# Shaping a minibinder against a RelE/ParE family toxin

Target, a type II toxin-antitoxin system RelE/ParE family toxin from Bacteroidia: MSGFVLKEIEEIKGSKYDFYKLEIDGNCAFDEFENKICSNKQHLSEFTTLLSYAQHYANGERIPDKKLKPIYLKIKDVSTFEFRSKHLRIYFFCTSSNPDRIIALCGYKNRQKSDISSLTSIVKRYLID

Starting binder, 71 residues: QSISDDELEDILDDIVDDIFDDDDDDDGFTEEQKRFLPSAVRALALILPRILGVSKRDLYEAARRVFRRLQ

Co-folded model of the target and the binder:
Amino acid sequence: MSGFVLKEIEEIKGSKYDFYKLEIDGNCAFDEFENKICSNKQHLSEFTTLLSYAQHYANGERIPDKKLKPIYLKIKDVSTFEFRSKHLRIYFFCTSSNPDRIIALCGYKNRQKSDISSLTSIVKRYLID
Amino acid sequence: QSISDDELEDILDDIVDDIFDDDDDDDGFTEEQKRFLPSAVRALALILPRILGVSKRDLYEAARRVFRRLQ
């Protein structure tokens, strides 16, 4: 893979789906965001709640519709989703051929338009790799 | 210890607020939504050693107090 690496997420262990965080050229968006949240505790509660949703999702359990929404990126054979809180978004995707869930980007709600554009680029690059 | 019990309870109260979004009615949400609290506490237990040094005992005691207030 051309600088794309999937790494396990210690905080998310499930019985039905595996979640991975995406590292691109040594940079991991999940880790960078987690470090930001941990250094400024303002949104720690929201981030922790999103990890709880991801944990339950990974066990095959249902998440309330307002907390987990699909995103349409117009990319064939890819399903993309967001976990949602008041201020935070965690974006992940899966392909039709692989049940693994890949967290590609995390961010604030107020930057969502820009983040979705970045997400689209990341997913397209991942599929070529 | 770098965090007080009061600060820990504030974090847990905020988690509860995030889980039990106030636009919900009381039916059905209490059982389904209650299951997110233990997993959120577990996730917090993995994060907190990196930032705060909070013991699992203190975390779970605070979580029990917060959960009791949901009764």

The site centres on the target's helical stretch from L44 to H56, flanked by E11, E34, C38 and K41 on one side and I63, P64, K66 and K67 on the other. The binder meets it with helix 1, helix 2 and the acidic loop between them.

Every structure and outcome here is computed, and none has been measured. Each variant mutates the best design so far and is compared with it.

## Across both helices

What happens with I15→L, D23→F, R35→A and L52→G together? Binder I15 rests on target S45 and T48, D23 forms a salt bridge with target K66, R35 has a backbone hydrogen bond to target H56, and L52 lies against target K41.

Prediction: The variant is expected to be a stronger binder, and all four mutations carry forward. L15 meets target S45 and T49, A35 keeps the backbone bond, and F23 and G52 make no lasting contact. These contacts do not explain the gain, and no single mutation can be credited.

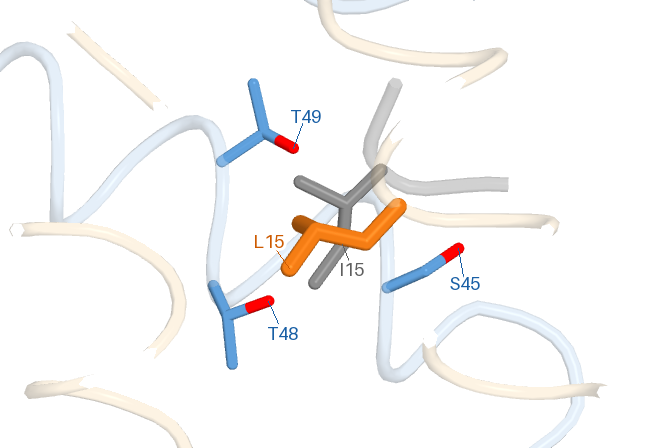
I15→L beside target S45, T48 and T49, with the old side chain gray, the new one orange and target residues blue. Each close-up shows one of several predicted models, with close polar atoms joined by dashes; the description keeps to bonds found in a majority of the models.

How do I19→H and S39→Y fare? Binder I19 sits against target T49, while S39 hydrogen-bonds to target S52 and H56.

Prediction: The pair is strongly disfavored by the calculation, which finds no reliable pose. Tyrosine may be too large for serine's close polar fit, though histidine could also be responsible.

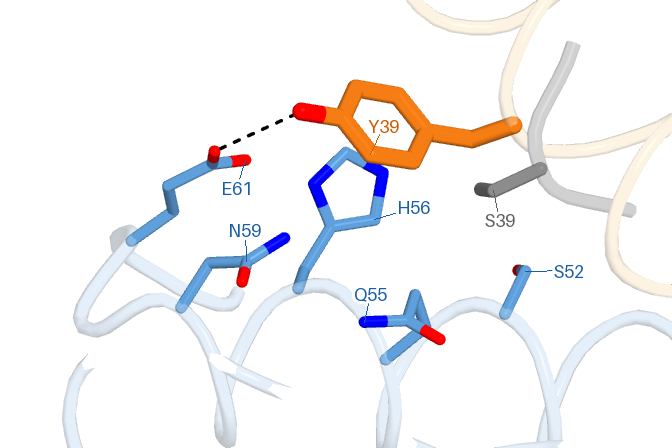
S39→Y with target S52, Q55, H56, N59 and E61.

What about I11→L, F23→W, L44→V and I47→Q? Binder I11 grazes target L44 and S45, and F23 has no steady partner. The binder's L44 contacts the target's own L44, and I47 contacts target F47.

Prediction: This set is expected to reduce affinity sharply, and its placement is uncertain. A polar glutamine facing an aromatic ring is one plausible cost among four simultaneous changes.

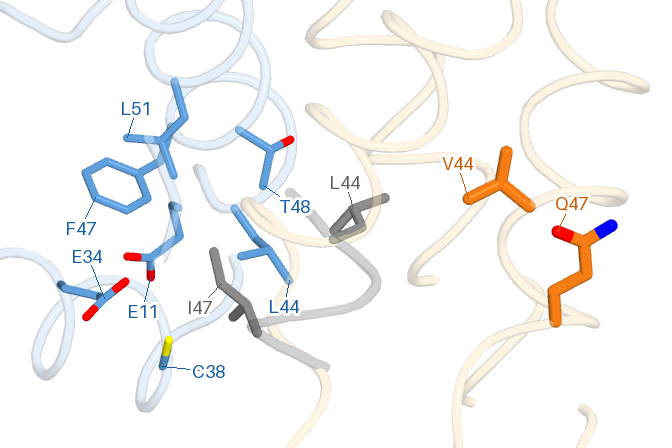
I47→Q and L44→V overlaid on the earlier pose, near target L44, F47, T48 and L51.

How does the site respond to A40→L with I47→F? Binder A40 only brushes target T48 and S52, and I47 leans on target F47.

Prediction: The variant is predicted to bind much more weakly, with no dependable pose. Both mutations add bulk, so either might hold helix 2 away from the target.

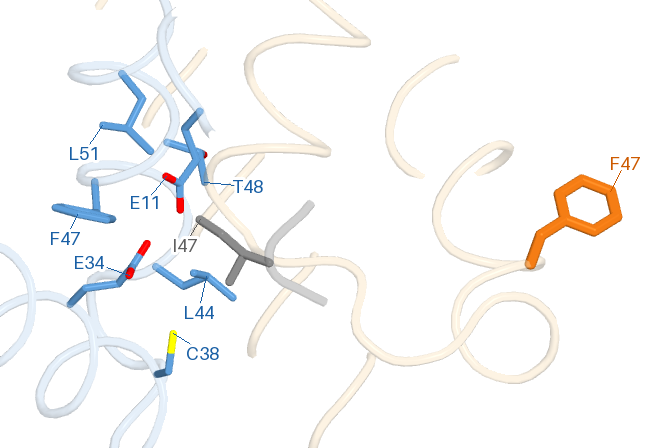
I47→F overlaid on the earlier pose, near target C38, L44, F47 and L51.

## The loop and helix 1

What does F23→Y do alone? This binder loop residue has no consistent contact with the target.

Prediction: The mutation is predicted to be neutral and is not kept. Y23 just reaches target P64, so the added hydroxyl probably has little to work with.

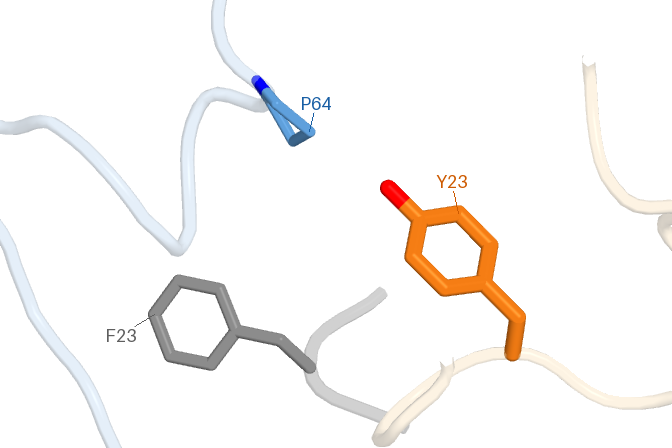
F23→Y near target P64, with the old binder overlaid on the new pose.

What follows from I11→F? Binder I11 makes only glancing contact with target L44 and S45.

Prediction: It is predicted to be highly deleterious, and the binder cannot be placed with confidence. A light contact need not mean spare room, and the rigid ring may not fit.

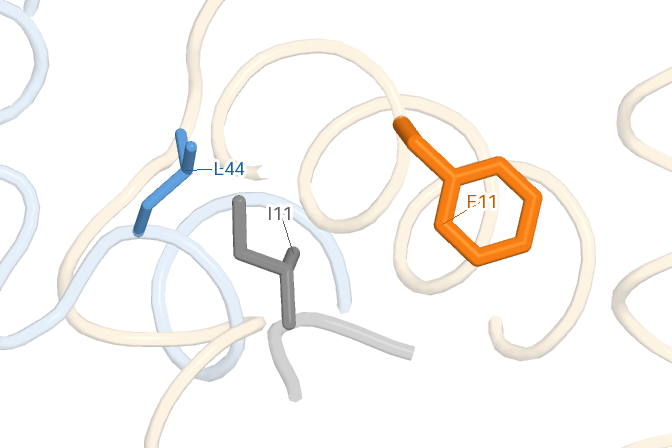
I11→F overlaid on the earlier pose, beside target L44.

And I19→L? Binder I19 lies against target T49, and leucine has the same atoms with the branch farther from the backbone.

Prediction: The variant is expected to be a weaker binder, and its pose is unreliable. Side-chain shape seems to matter here, beyond hydrophobicity alone.

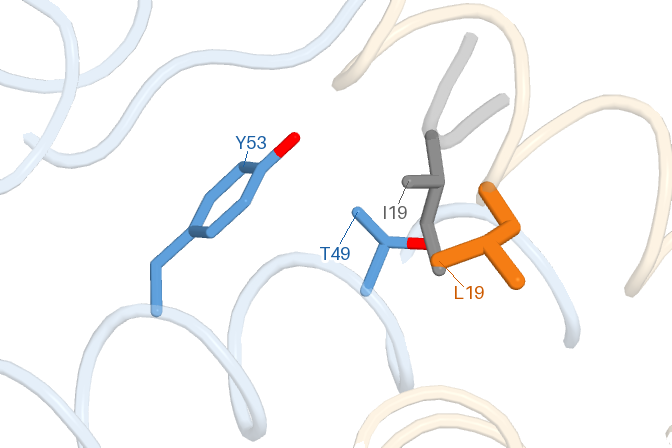
I19→L overlaid on the earlier pose, near target T49 and Y53.

## Along helix 2

What is the effect of A35→R, which restores the starting residue? Binder A35 reaches target H56 through a backbone hydrogen bond.

Prediction: Arginine is expected to enhance affinity and is carried forward. It forms a salt bridge with target E61 in place of the backbone bond, a likely source of the gain. The first variant may therefore have improved despite its alanine.

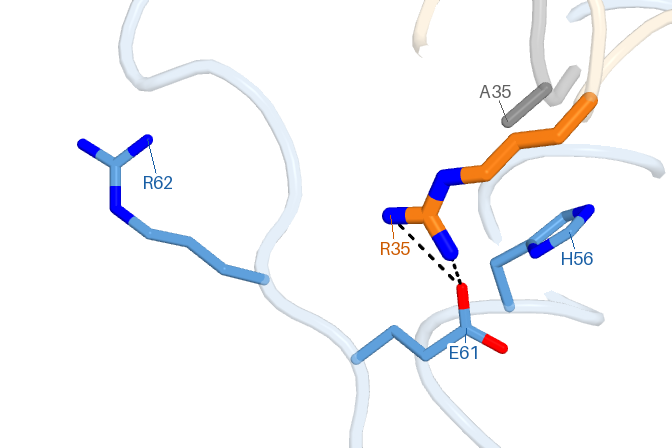
A35→R with target H56, E61 and R62.

What happens next door with F36→A? Binder F36 nestles against target Y53, H56 and I63, and its backbone hydrogen-bonds to target S52.

Prediction: Much weaker binding is predicted, and no trustworthy pose emerges. Alanine could keep a backbone bond but cannot cover those three side chains, which suggests that the ring is an anchor.

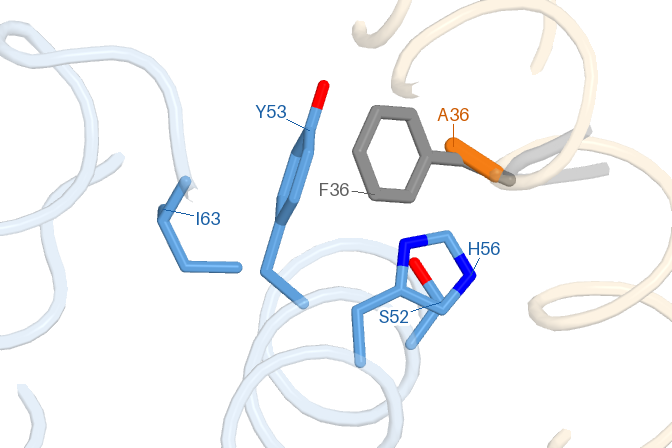
F36→A with target S52, Y53, H56 and I63.

How do I47→T and I51→V behave together? Binder I47 touches target F47, and I51, one turn along, touches target C38 and K41.

Prediction: The calculation heavily disfavors the pair and leaves its position in doubt. Both mutations remove nonpolar surface from one face of the helix, probably loosening its grip.

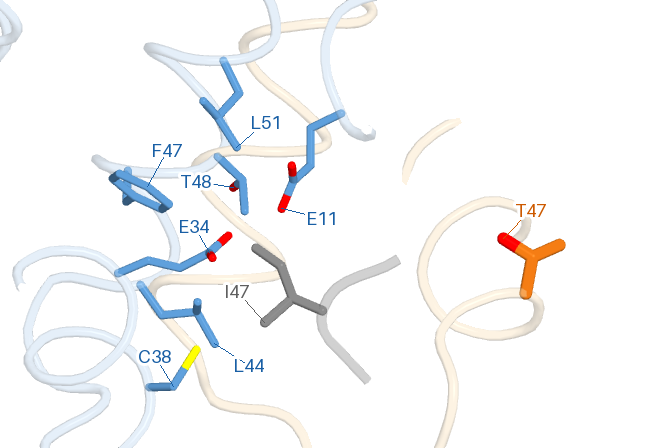
I47→T overlaid on the earlier pose, near target C38, L44, F47 and L51.

## Around the edges of the site

What does Q1→D bring? The binder's first residue has no stable contact with the target.

Prediction: Affinity is expected to stay about the same, and Q1 remains. Aspartate finds no partner either, perhaps because the chain end is mobile. Elsewhere, binder R50 settles against target E34.

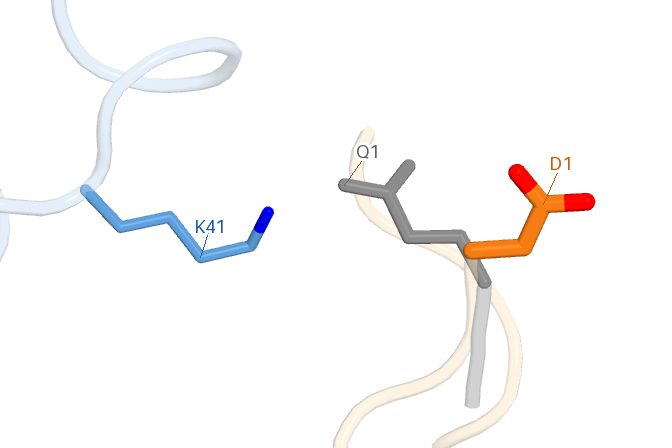
Q1→D near target K41.

What about P38→D? Binder P38 lies within helix 2 and holds no lasting contact with the target.

Prediction: The variant is predicted to bind far more tightly and becomes the best design so far. D38 has no steady partner either, but binder L15 gains target T48, and D21 gains a backbone hydrogen bond to target K66. Binder D18 also leaves the like-charged target E46, giving up a hydrogen bond. Proline lacks the backbone NH that helices use, so replacing it may let the binder sit better, although the contacts cannot establish this.

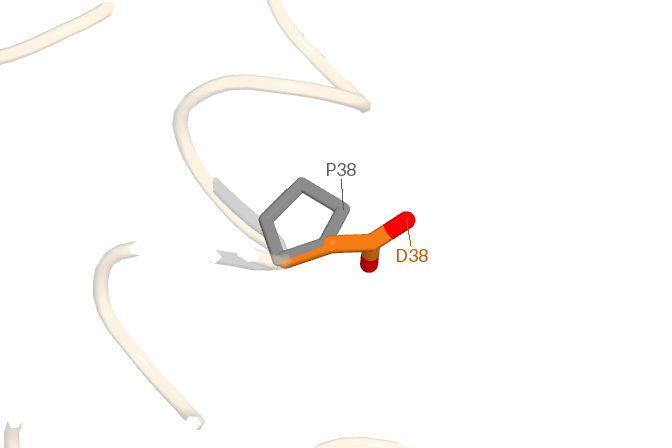
P38→D, with no target residue close enough to be drawn.

How is I11→W received on this background? Binder I11 still only skims target L44 and S45.

Prediction: Tryptophan is expected to reduce affinity greatly. It does contact target K41 and L44, and other contacts appear, including a hydrogen bond from binder R50 to target N35. The added contacts do not explain the loss, but together with phenylalanine the result suggests that aromatic bulk suits this position poorly.

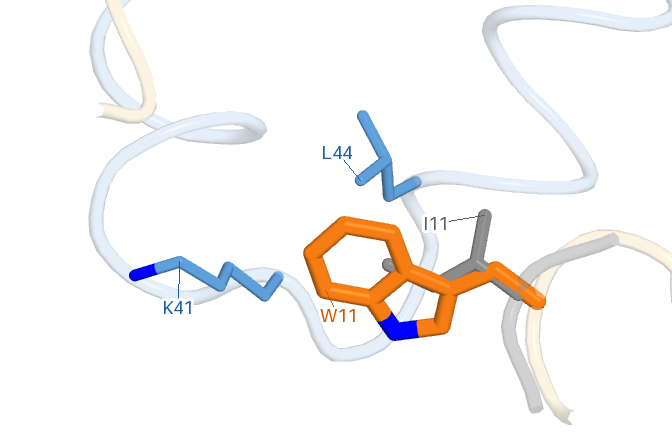
W11, from I11→W, beside target K41 and L44.

What comes of D6→E with L15→I? Binder D6 has no regular partner, while L15 rests on target S45 and T48.

Prediction: The pair is predicted to be beneficial, and both mutations are kept. E6 stays free of the target, and I15 holds the same two partners. Binder I11 now packs against target S45, while binder L44 loses target L44 and R50 loses its salt bridge to target E11. Glutamate's greater helix preference or isoleucine's shape could help, but their effects cannot be separated.

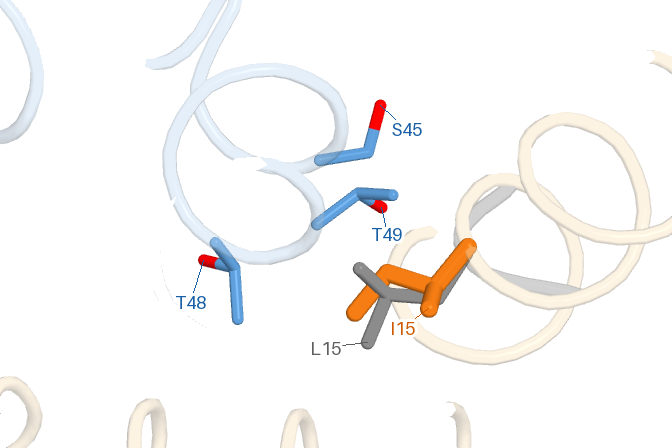
L15→I with target S45, T48 and T49.

## The nonpolar face and its neighbours

What does I51→V do by itself? Binder I51 now sits against target C38 and L44.

Prediction: Valine is disfavored by the calculation. It keeps both partners and adds target K41, while binder Q1 loses a backbone hydrogen bond to that lysine. The shorter side chain may fill the space less snugly.

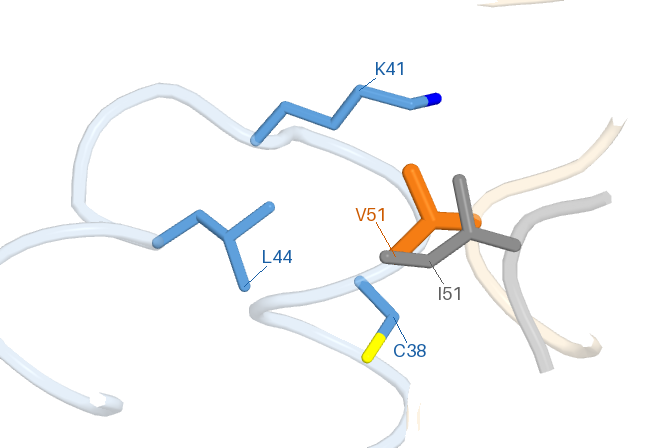
I51→V with target C38, K41 and L44.

And I47→T by itself? Binder I47 is seated against target F47 and L51.

Prediction: A much weaker binder is expected. Threonine loses target F47 and merely grazes E11, E34, C38, L44 and L51, while binder D18 loses a hydrogen bond to target S45. A smaller, more polar side chain probably cannot fill this hydrophobic patch.

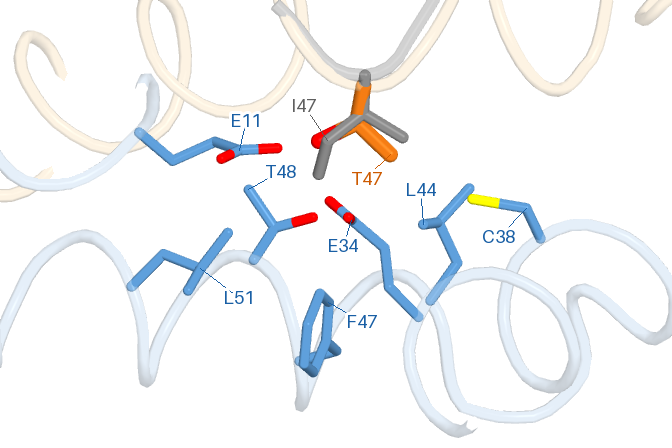
I47→T amid target E11, E34, C38, L44, F47 and L51.

How do D21→R, F23→Y, A43→V and L46→M combine? Binder D21 has a backbone hydrogen bond to target K66, and F23 now touches target P64. Binder A43 meets target L51, and L46 meets target E10 and E11.

Prediction: The combination is predicted to be strongly deleterious. All four positions keep their partners, V43 adds target E11 and T48, and binder S39 stops packing against target S52. Valine may wedge the helix outward, or arginine may be repelled by target K66 and K67, but neither is tested alone.

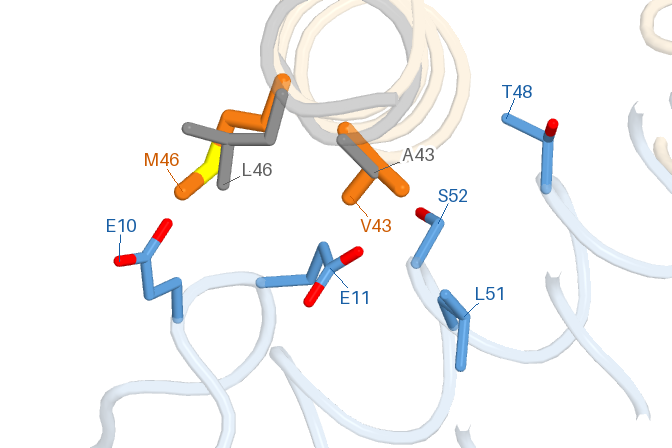
A43→V and L46→M with target E10, E11, T48, L51 and S52.

What results from I11→E, D18→N, D21→F and I51→V? Binder I11 touches target S45, and D18 hydrogen-bonds to that serine while resting on target T49. Binder D21 bonds through its backbone to target K66, and I51 contacts target C38 and L44.

Prediction: The variant is predicted to bind far more weakly, without a credible pose. I51→V is already unfavorable alone, and losing a nonpolar side chain and two aspartates may add to the cost.

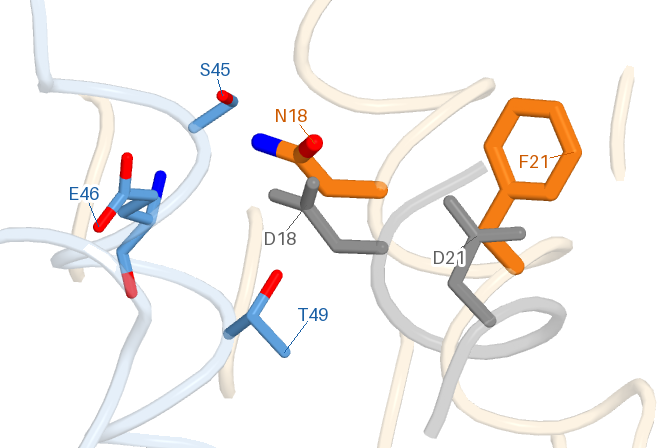
D21→F and D18→N overlaid on the earlier pose, near target S45, E46 and T49.

## What this target wants

The overall best design is the variant that introduced D6→E and L15→I: QSISDEELEDILDDIVDDIFDDFDDDDGFTEEQKRFLDSAVRALALILPRIGGVSKRDLYEAARRVFRRLQ

It differs from the start by D6→E, D23→F, P38→D and L52→G. It is predicted to bind far more tightly, with a confidently modelled interface.

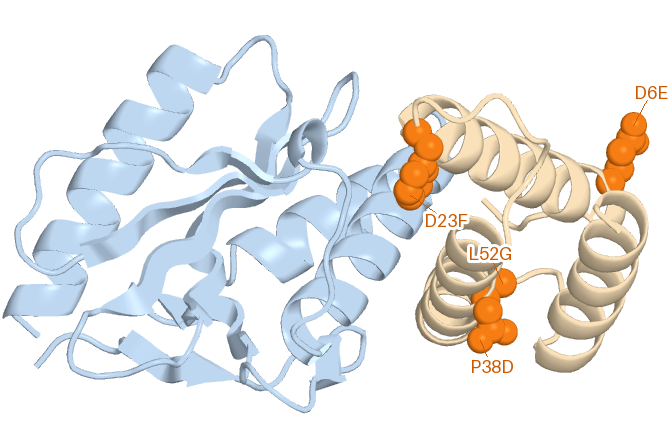
The final complex, with the target pale blue, the binder pale orange and side chains that differ from the start as orange spheres.

The predictions favor two nonpolar anchors on helix 2: binder F36 against target Y53, H56 and I63, and binder I47 against target F47 and L51. Binder I51 extends this face to target C38 and L44, where isoleucine is preferred to valine. On helix 1, the calculations favor isoleucine over aromatic rings at 11 and over leucine at 19, with weaker evidence for isoleucine at 15.

Polar contacts surround these in the final model. Binder D18 hydrogen-bonds to target S45 and S39 to target H56, while D22 and R50 form salt bridges with target K67 and E34 respectively. Arginine is favored over alanine at binder position 35, although its bridge to target E61 does not persist. Aspartate is strongly favored over proline at 38, even without touching the target.

The predictions argue against shrinking binder F36, I47 or I51, or making position 47 polar. They also suggest leaving binder S39, A40 and A43 small, though larger residues there appear only alongside other mutations. Above all, they favor a close fit over simply adding contacts.